A helical surface crowded with charged side chains poses an awkward problem for an antibody: it must cover the small apolar patches without taking water from a charge that then has no partner. The site here, rich in glutamate and bordered by lysine and arginine, belonged to a DUF305 domain-containing protein from Halomonas. All structures and binding effects described here were computed, not measured.

The target sequence was: MPTYTGDPDVDFAQGMIPHHEGAIAMAEIVLAHGEDDEIRQLAEDIIAAQESEIAFLKGWLKRHGY

The starting antibody Fv was: VH: EVQLVESGGGLVQPGGSLRLSCAASEFTLSKFLMSWVRQAPGKGLEWVSVIIREDNTYYADSVKGRFTISRDSSKNTLYLQMNSLRAEDTAVYYCARLPFYYPKDYWGQGTLVTVSS VL: DIQMTQPPSPLFASVGDRVTITCRASQSVDDSLAWYQQKPGKAPKLLIYKASNLASGVPSRFSGSGSETEFTLTISSLQPDDFATYYCQQFFDFPYTFGQGTKVEIK

Structure prediction before any mutation:
Amino acid sequence: MPTYTGDPDVDFAQGMIPHHEGAIAMAEIVLAHGEDDEIRQLAEDIIAAQESEIAFLKGWLKRHGY
Amino acid sequence: EVQLVESGGGLVQPGGSLRLSCAASEFTLSKFLMSWVRQAPGKGLEWVSVIIREDNTYYADSVKGRFTISRDSSKNTLYLQMNSLRAEDTAVYYCARLPFYYPKDYWGQGTLVTVSS
Amino acid sequence: DIQMTQPPSPLFASVGDRVTITCRASQSVDDSLAWYQQKPGKAPKLLIYKASNLASGVPSRFSGSGSETEFTLTISSLQPDDFATYYCQQFFDFPYTFGQGTKVEIK
Repeated sequence: MPTYTGDPDVDFAQGMIPHHEGAIAMAEIVLAHGEDDEIRQLAEDIIAAQESEIAFLKGWLKRHGY
Repeated sequence: EVQLVESGGGLVQPGGSLRLSCAASEFTLSKFLMSWVRQAPGKGLEWVSVIIREDNTYYADSVKGRFTISRDSSKNTLYLQMNSLRAEDTAVYYCARLPFYYPKDYWGQGTLVTVSS
Repeated sequence: DIQMTQPPSPLFASVGDRVTITCRASQSVDDSLAWYQQKPGKAPKLLIYKASNLASGVPSRFSGSGSETEFTLTISSLQPDDFATYYCQQFFDFPYTFGQGTKVEIK
């Protein structure tokens, strides 16, 4: 868990990146080994959305000096 | 099968403008990070721009202020508006879906932009 | 901007050689690094994502290693199809810069 700064915006941004990376890792397992088309489609959507959010959060942190 | 097809390249004079299009098929373009990558003749790859959500865009320093990435969800198409073109912008421009955590990339075939007098 | 530095081209090798290509980042990029192969007249193709994960359909002779600032692409036994140019790209921070490329040529 990242070190809390006490700023809830910063703490949210820093904390959500590793949570998103974990969710992506689970989704990648489904894409590699899963057999159900509906779950595989959801996994792909999760990866796409959370990669975009990680990129946004990293950019936001940089703009705010983190 | 996922496909990306670029169009709109051509010959343009310095200071001119050009708009590149990238039509996507077999996936919803607005769900993904979408990038433009260019390669000058005989040179390496250069990242140009990315759109991560409809209101969030990022650019290489060499094009910032002159190029604008955008997309039209109703046409499933990515755009690169290129203004104030310079000779050093001469390159093949690729549209790409580069998922950094995903084991498969997709690229178009590229479209050539030549900026010359 | 984060600069990515690769060995100068060309890198000469023979079929069967173990080939290593390094990529150095000007600051830590954690494991946010990809490797691409490109042949003349073709778009690049992903080989390795997240520093060490093999992309879909890529032969197992390719592997990636490293973290933070130093990364290595390894071809365990070079095949004729592997004569190409190889690029690293970081995804840690905008702009998502590429290395300048390393062309592997026949010795």

Numbering is sequential along each chain. Antibody residues are marked heavy or light, and unmarked residues belong to the target.

In the starting model, CDR-H3 lay across the acidic part of the site. Heavy Y101 rested against E21, I24, E51 and I54, hydrogen bonding to E21 and making a backbone hydrogen bond with E51, while heavy Y102 covered L31 and I47. CDR-H2 met A55 and F56, and CDR-L3 reached K62.

The first step combined heavy I52Y and heavy Y102S, and predicted binding was essentially unchanged. In CDR-H2, the tyrosine kept the isoleucine's contacts with A55 and F56 and added S52. In CDR-H3, the serine gave up L31 and I47 for hydrogen bonds to E28 and E51. New polar contacts may have roughly offset the lost apolar packing, and the starting design was retained.

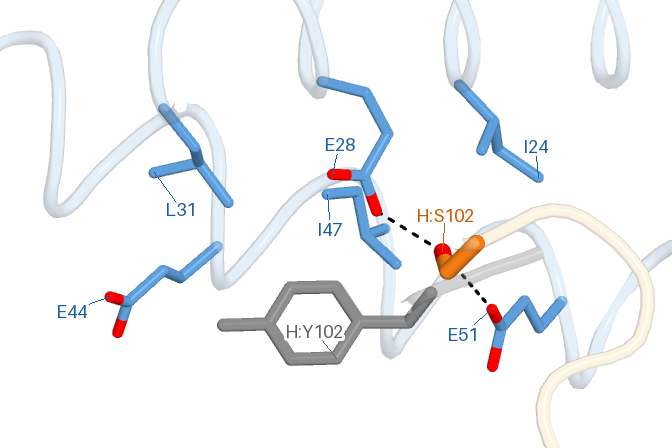
Heavy Y102S is shown with I24, E28, L31, E44, I47 and E51, the old side chain in gray, the new one in orange and target residues in blue. Only one of the repeated predictions is pictured each time, with dashes for its possible hydrogen bonds; some don't hold up in repeat predictions, and the text doesn't count them.

Heavy I52F with heavy N56P reduced predicted binding. Both original CDR-H2 residues had leaned on F56, and the variant could not be placed reliably on the target. Proline restricts the backbone and may have distorted the loop, although the phenylalanine could also have contributed.

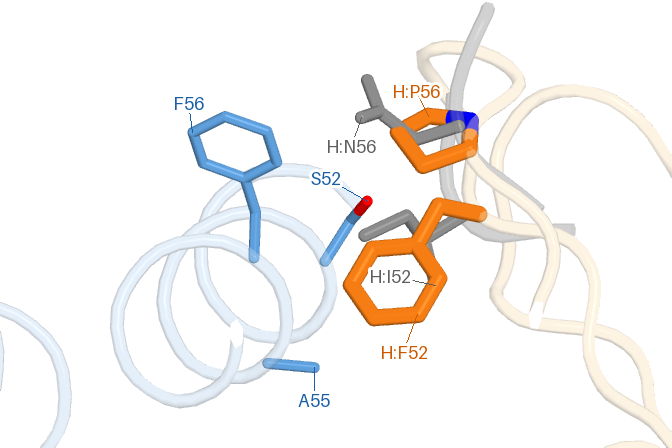
Heavy I52F and heavy N56P are shown beside target S52, A55 and F56.

The pairing of heavy K31R and heavy Y101I was predicted to destabilize the complex. The CDR-H1 lysine had formed a salt bridge with D45, which arginine could in principle preserve, whereas isoleucine has neither the tyrosine's ring nor its hydroxyl. That made the CDR-H3 substitution the likelier cause, but there was no dependable structure to check.

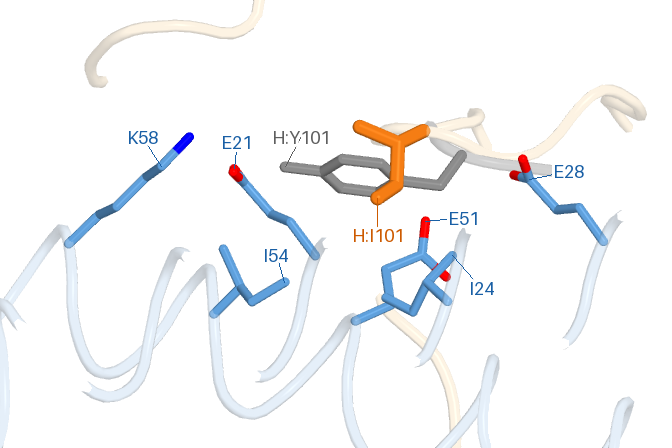
Heavy Y101I appears among target E21, I24, E28, E51, I54 and K58.

Next came heavy Y101F and light Y96P, and predicted binding fell. Phenylalanine lacks the hydroxyl that could bond to E21, while the proline replaced a CDR-L3 tyrosine that had only grazed A55. With the binding mode uncertain, a lost hydrogen bond could not be distinguished from a disturbed light-chain loop.

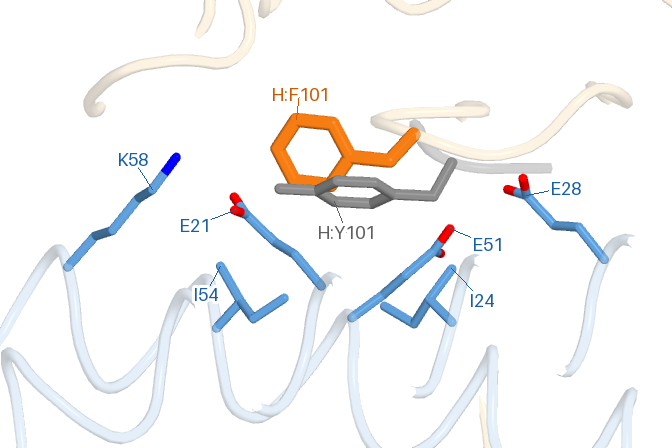
Heavy Y101F, laid onto the earlier design's pose, is shown with target E21, I24, E28, E51, I54 and K58.

Predicted binding was also reduced by heavy L33D with light F92V. The CDR-H1 leucine had sat loosely by E51, S52 and A55, and the CDR-L3 phenylalanine had just reached K58. No trustworthy arrangement emerged, though a carboxylate placed near E51 would plausibly have been repelled.

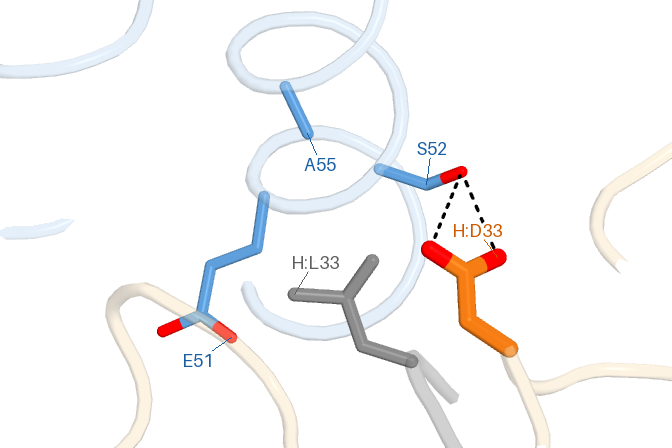
Heavy L33D is shown near target E51, S52 and A55.

Heavy Y101D and light Y49R together were predicted to destabilize the complex. The light-chain framework tyrosine had rested on E28, a reasonable partner for arginine, but the aspartate brought negative charge to a position flanked by E21 and E51. Repulsion was a plausible explanation, although the new contacts could not be established.

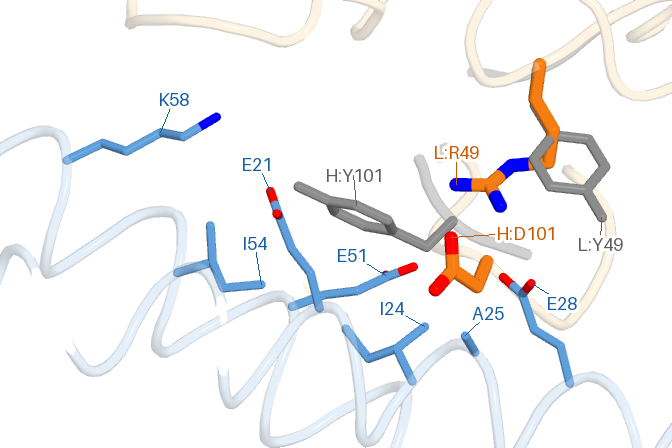
Heavy Y101D and light Y49R, laid onto the earlier design's pose, appear with target E21, I24, A25, E28, E51, I54 and K58.

Within CDR-H3, heavy F100L plus heavy Y101M reduced predicted binding. Both aromatic residues had made backbone hydrogen bonds with E51. Such bonds need no particular side chain, but the rings may have helped position the loop. The variant's placement was doubtful, and the starting Fv remained the best design so far.

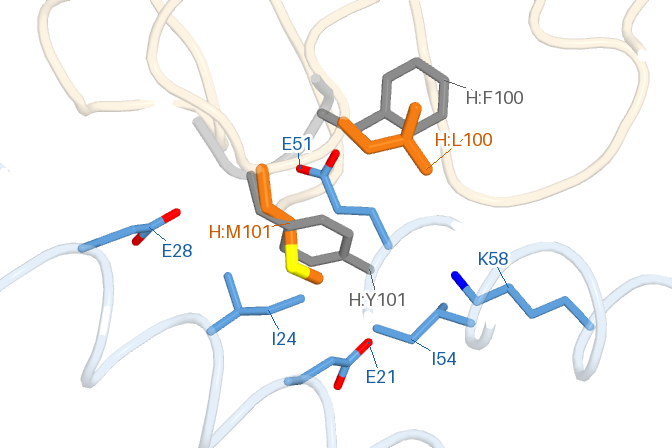
Heavy F100L and heavy Y101M are shown with target E21, I24, E28, E51, I54 and K58.

With heavy R53V and heavy Y102R, predicted binding improved. The old CDR-H2 arginine had only skimmed S52, E53 and F56, whereas the compact valine settled against S52 and F56 and made a backbone hydrogen bond with S52. The new CDR-H3 arginine lost the tyrosine's contact with L31 but kept I47 and formed a salt bridge with E44. Arginine can suit such a spot, its aliphatic stem lying on apolar surface while its tip reaches an acid. Either substitution could have supplied the gain, and both were carried forward.

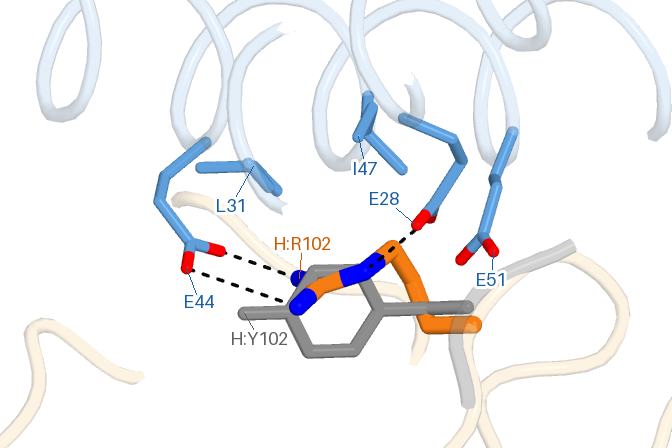
Heavy Y102R is shown beside target E28, L31, E44, I47 and E51.

On that background, heavy Y101L with light F94Y greatly reduced predicted binding. The heavy-chain tyrosine had still been bonding to E21 and lying against I24 and E51, while the CDR-L3 phenylalanine had covered A55 and G59 and made a backbone hydrogen bond with K62. Both ends of the interface were altered at once, and no reliable complex showed which mattered more.

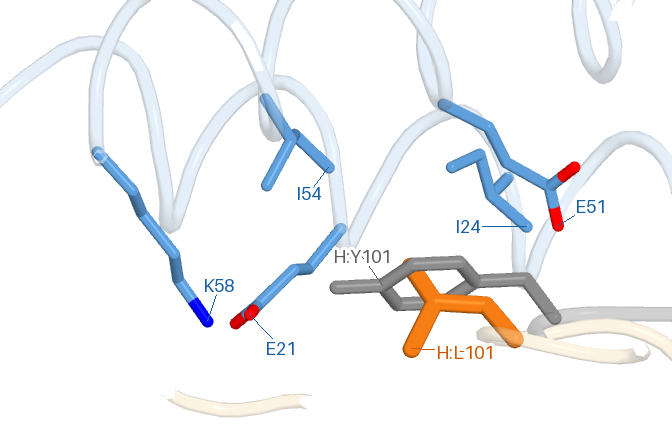
Heavy Y101L appears with target E21, I24, E51, I54 and K58.

Heavy P99S and heavy F100R were predicted to stabilize the complex. In the best design so far, both CDR-H3 positions had made only marginal contact with E51. The serine now hydrogen bonded to it, and the arginine made a backbone hydrogen bond with E51 and a salt bridge with E21. Giving these glutamates partners apparently outweighed the arginine's closeness to the like-charged K58 and the loss of contacts with G59 and K62 elsewhere. The pair was kept.

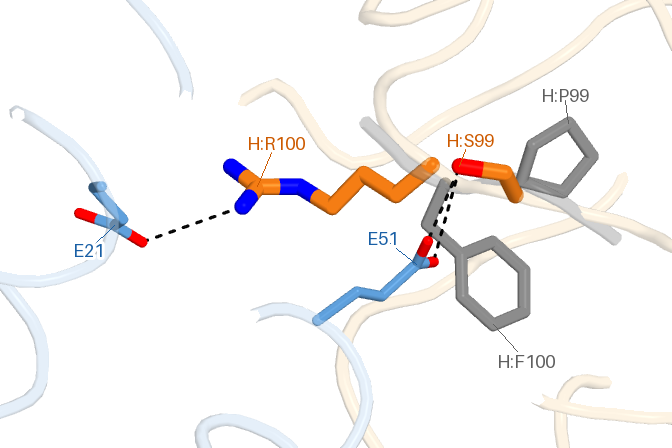
Heavy P99S and heavy F100R are shown with target E21 and E51.

In CDR-L3, light F92N and light Y96H left predicted binding about the same. The asparagine turned a glancing contact with K58 into side-chain and backbone hydrogen bonding, but the histidine found no steady partner, and light D93 lost its salt bridge with K62. These effects may have cancelled, and neither substitution was adopted.

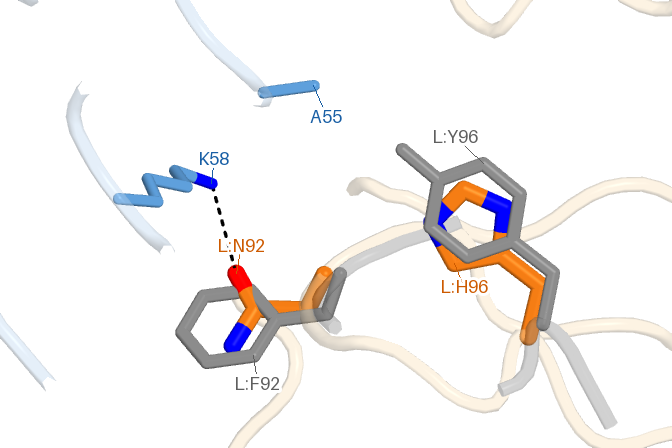
Light F92N and light Y96H are shown near target A55 and K58.

A large drop in predicted binding followed heavy S99G with heavy Y101L. Glycine removed the hydroxyl available to E51, and leucine replaced the ring that had lain on I24 and E51. A more flexible, less well-fitted CDR-H3 would account for this, though the modelled complex was too uncertain to confirm it.

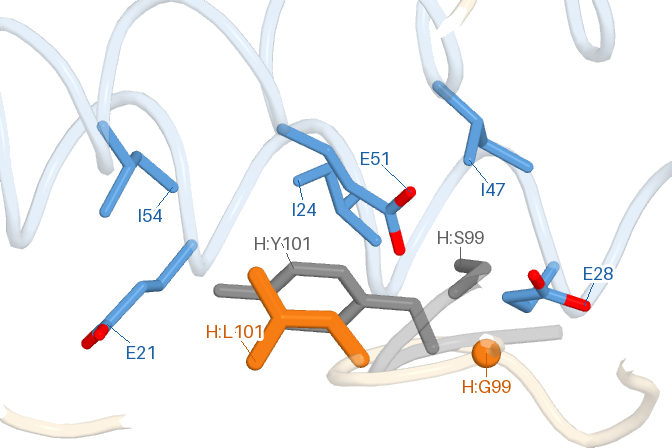
Heavy S99G and heavy Y101L appear among target E21, I24, E28, I47, E51 and I54.

Heavy Y101D, this time with light F92L, was predicted to destabilize the complex severely. The aspartate still touched I24 and E51, as the tyrosine had, but its charge sat close to E21, E28 and E51. Heavy R100 also lost its backbone hydrogen bond with E51, and light D93 its salt bridge with K62. The leucine gained a backbone hydrogen bond with K58, which was probably small compensation for repulsion within the glutamate cluster.

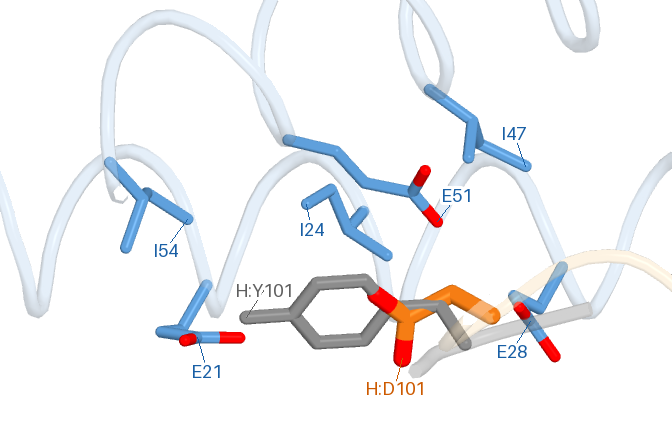
Heavy Y101D is shown with target E21, I24, E28, I47, E51 and I54.

The reversion heavy V53R, together with light D93Q, sharply reduced predicted binding. The valine had been lying against S52, E53 and F56, and the CDR-L3 aspartate had paired with K62. The variant had no well-defined placement. Since that salt bridge had disappeared in an earlier step with little net effect, poorer CDR-H2 packing seemed the likelier cause.

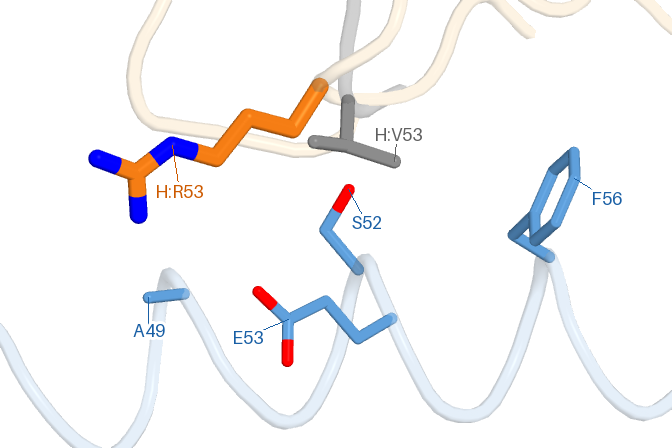
Heavy V53R is shown beside target A49, S52, E53 and F56.

Heavy I52L with heavy D105H greatly improved predicted binding. The leucine touched A55 and F56 just as the isoleucine had, and heavy position 105, at the base of CDR-H3, made no steady target contact before or after. The differences lay elsewhere: heavy L33 closed onto E51 and S52, heavy E54 gained a hydrogen bond to S52, and light D93 lost its bridge to K62. Altered branching may have let the loops seat better, and removing an acid may have suited the acidic target, but the direct contacts did not explain so large a gain. Both substitutions were carried forward.

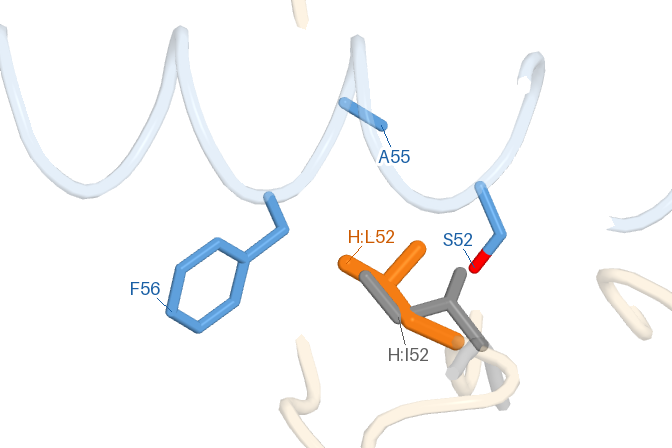
Heavy I52L is shown against target S52, A55 and F56.

Predicted binding was much reduced by heavy N56S with light F94H. The shorter serine nearly lost the asparagine's contact with F56, and the histidine exchanged the phenylalanine's packing on A55 for a backbone hydrogen bond with K62. Heavy E54 also stopped resting on S52 and E53. Salt bridges returned between heavy R102 and E44 and between light D93 and K62, and heavy Y58 bonded to R63, yet these peripheral gains apparently could not replace the central packing.

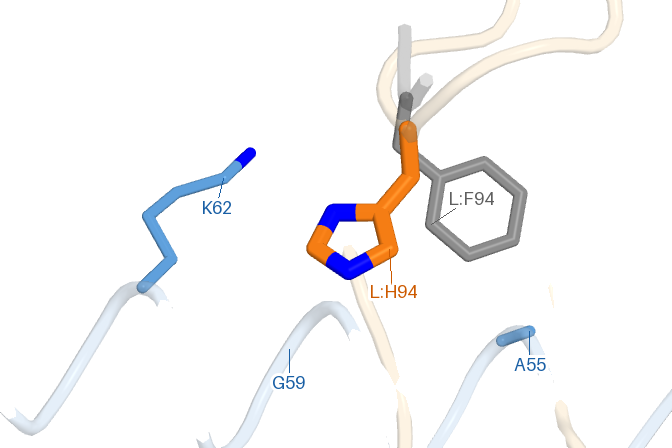
Light F94H is shown with target A55, G59 and K62.

The best design overall carried heavy I52L, R53V, P99S, F100R, Y102R and D105H with an unaltered light chain, and its predicted binding was greatly improved over the start. Its sequence was: VH: EVQLVESGGGLVQPGGSLRLSCAASEFTLSKFLMSWVRQAPGKGLEWVSVILVEDNTYYADSVKGRFTISRDSSKNTLYLQMNSLRAEDTAVYYCARLSRYRPKHYWGQGTLVTVSS VL: DIQMTQPPSPLFASVGDRVTITCRASQSVDDSLAWYQQKPGKAPKLLIYKASNLASGVPSRFSGSGSETEFTLTISSLQPDDFATYYCQQFFDFPYTFGQGTKVEIK

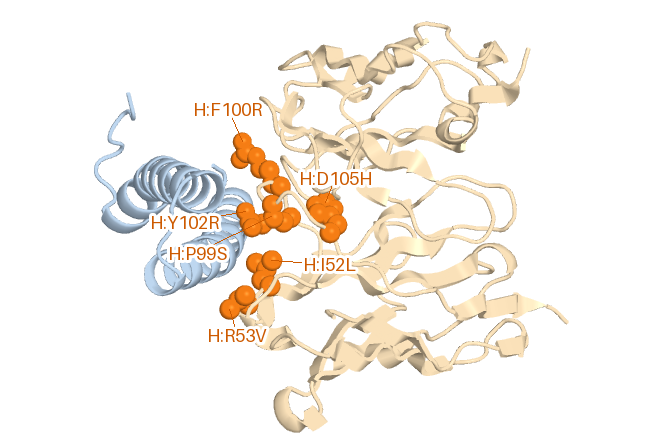
The whole final complex is shown with the target in pale blue, the antibody in pale orange and the side chains that differ from the start as orange spheres.

Over the acidic part of this target, the predictions favored a CDR-H3 offering hydrogen-bond donors and positive charge. In the confidently modelled final complex, heavy S99 bonded to E51, heavy R100 paired with E21, and heavy R102 lay on I47, its bridge to E44 having appeared only in some other models. Light K50 added a salt bridge with E28. Heavy Y101, against I24, E28 and E51, was best left as tyrosine: every variant replacing it had weaker predicted binding, although each also carried a second substitution.

Around S52, A55 and F56, the predictions favored close packing by moderately sized aliphatic side chains at heavy L33, L52 and V53, supported by polar heavy E54 and N56 and aromatic light F94, with heavy F32 on nearby A48. They disfavored variants that put aspartate at heavy 33 or 101, proline at heavy 56 or light 96, or arginine back at heavy 53, and those that traded central packing for polar contacts at the rim.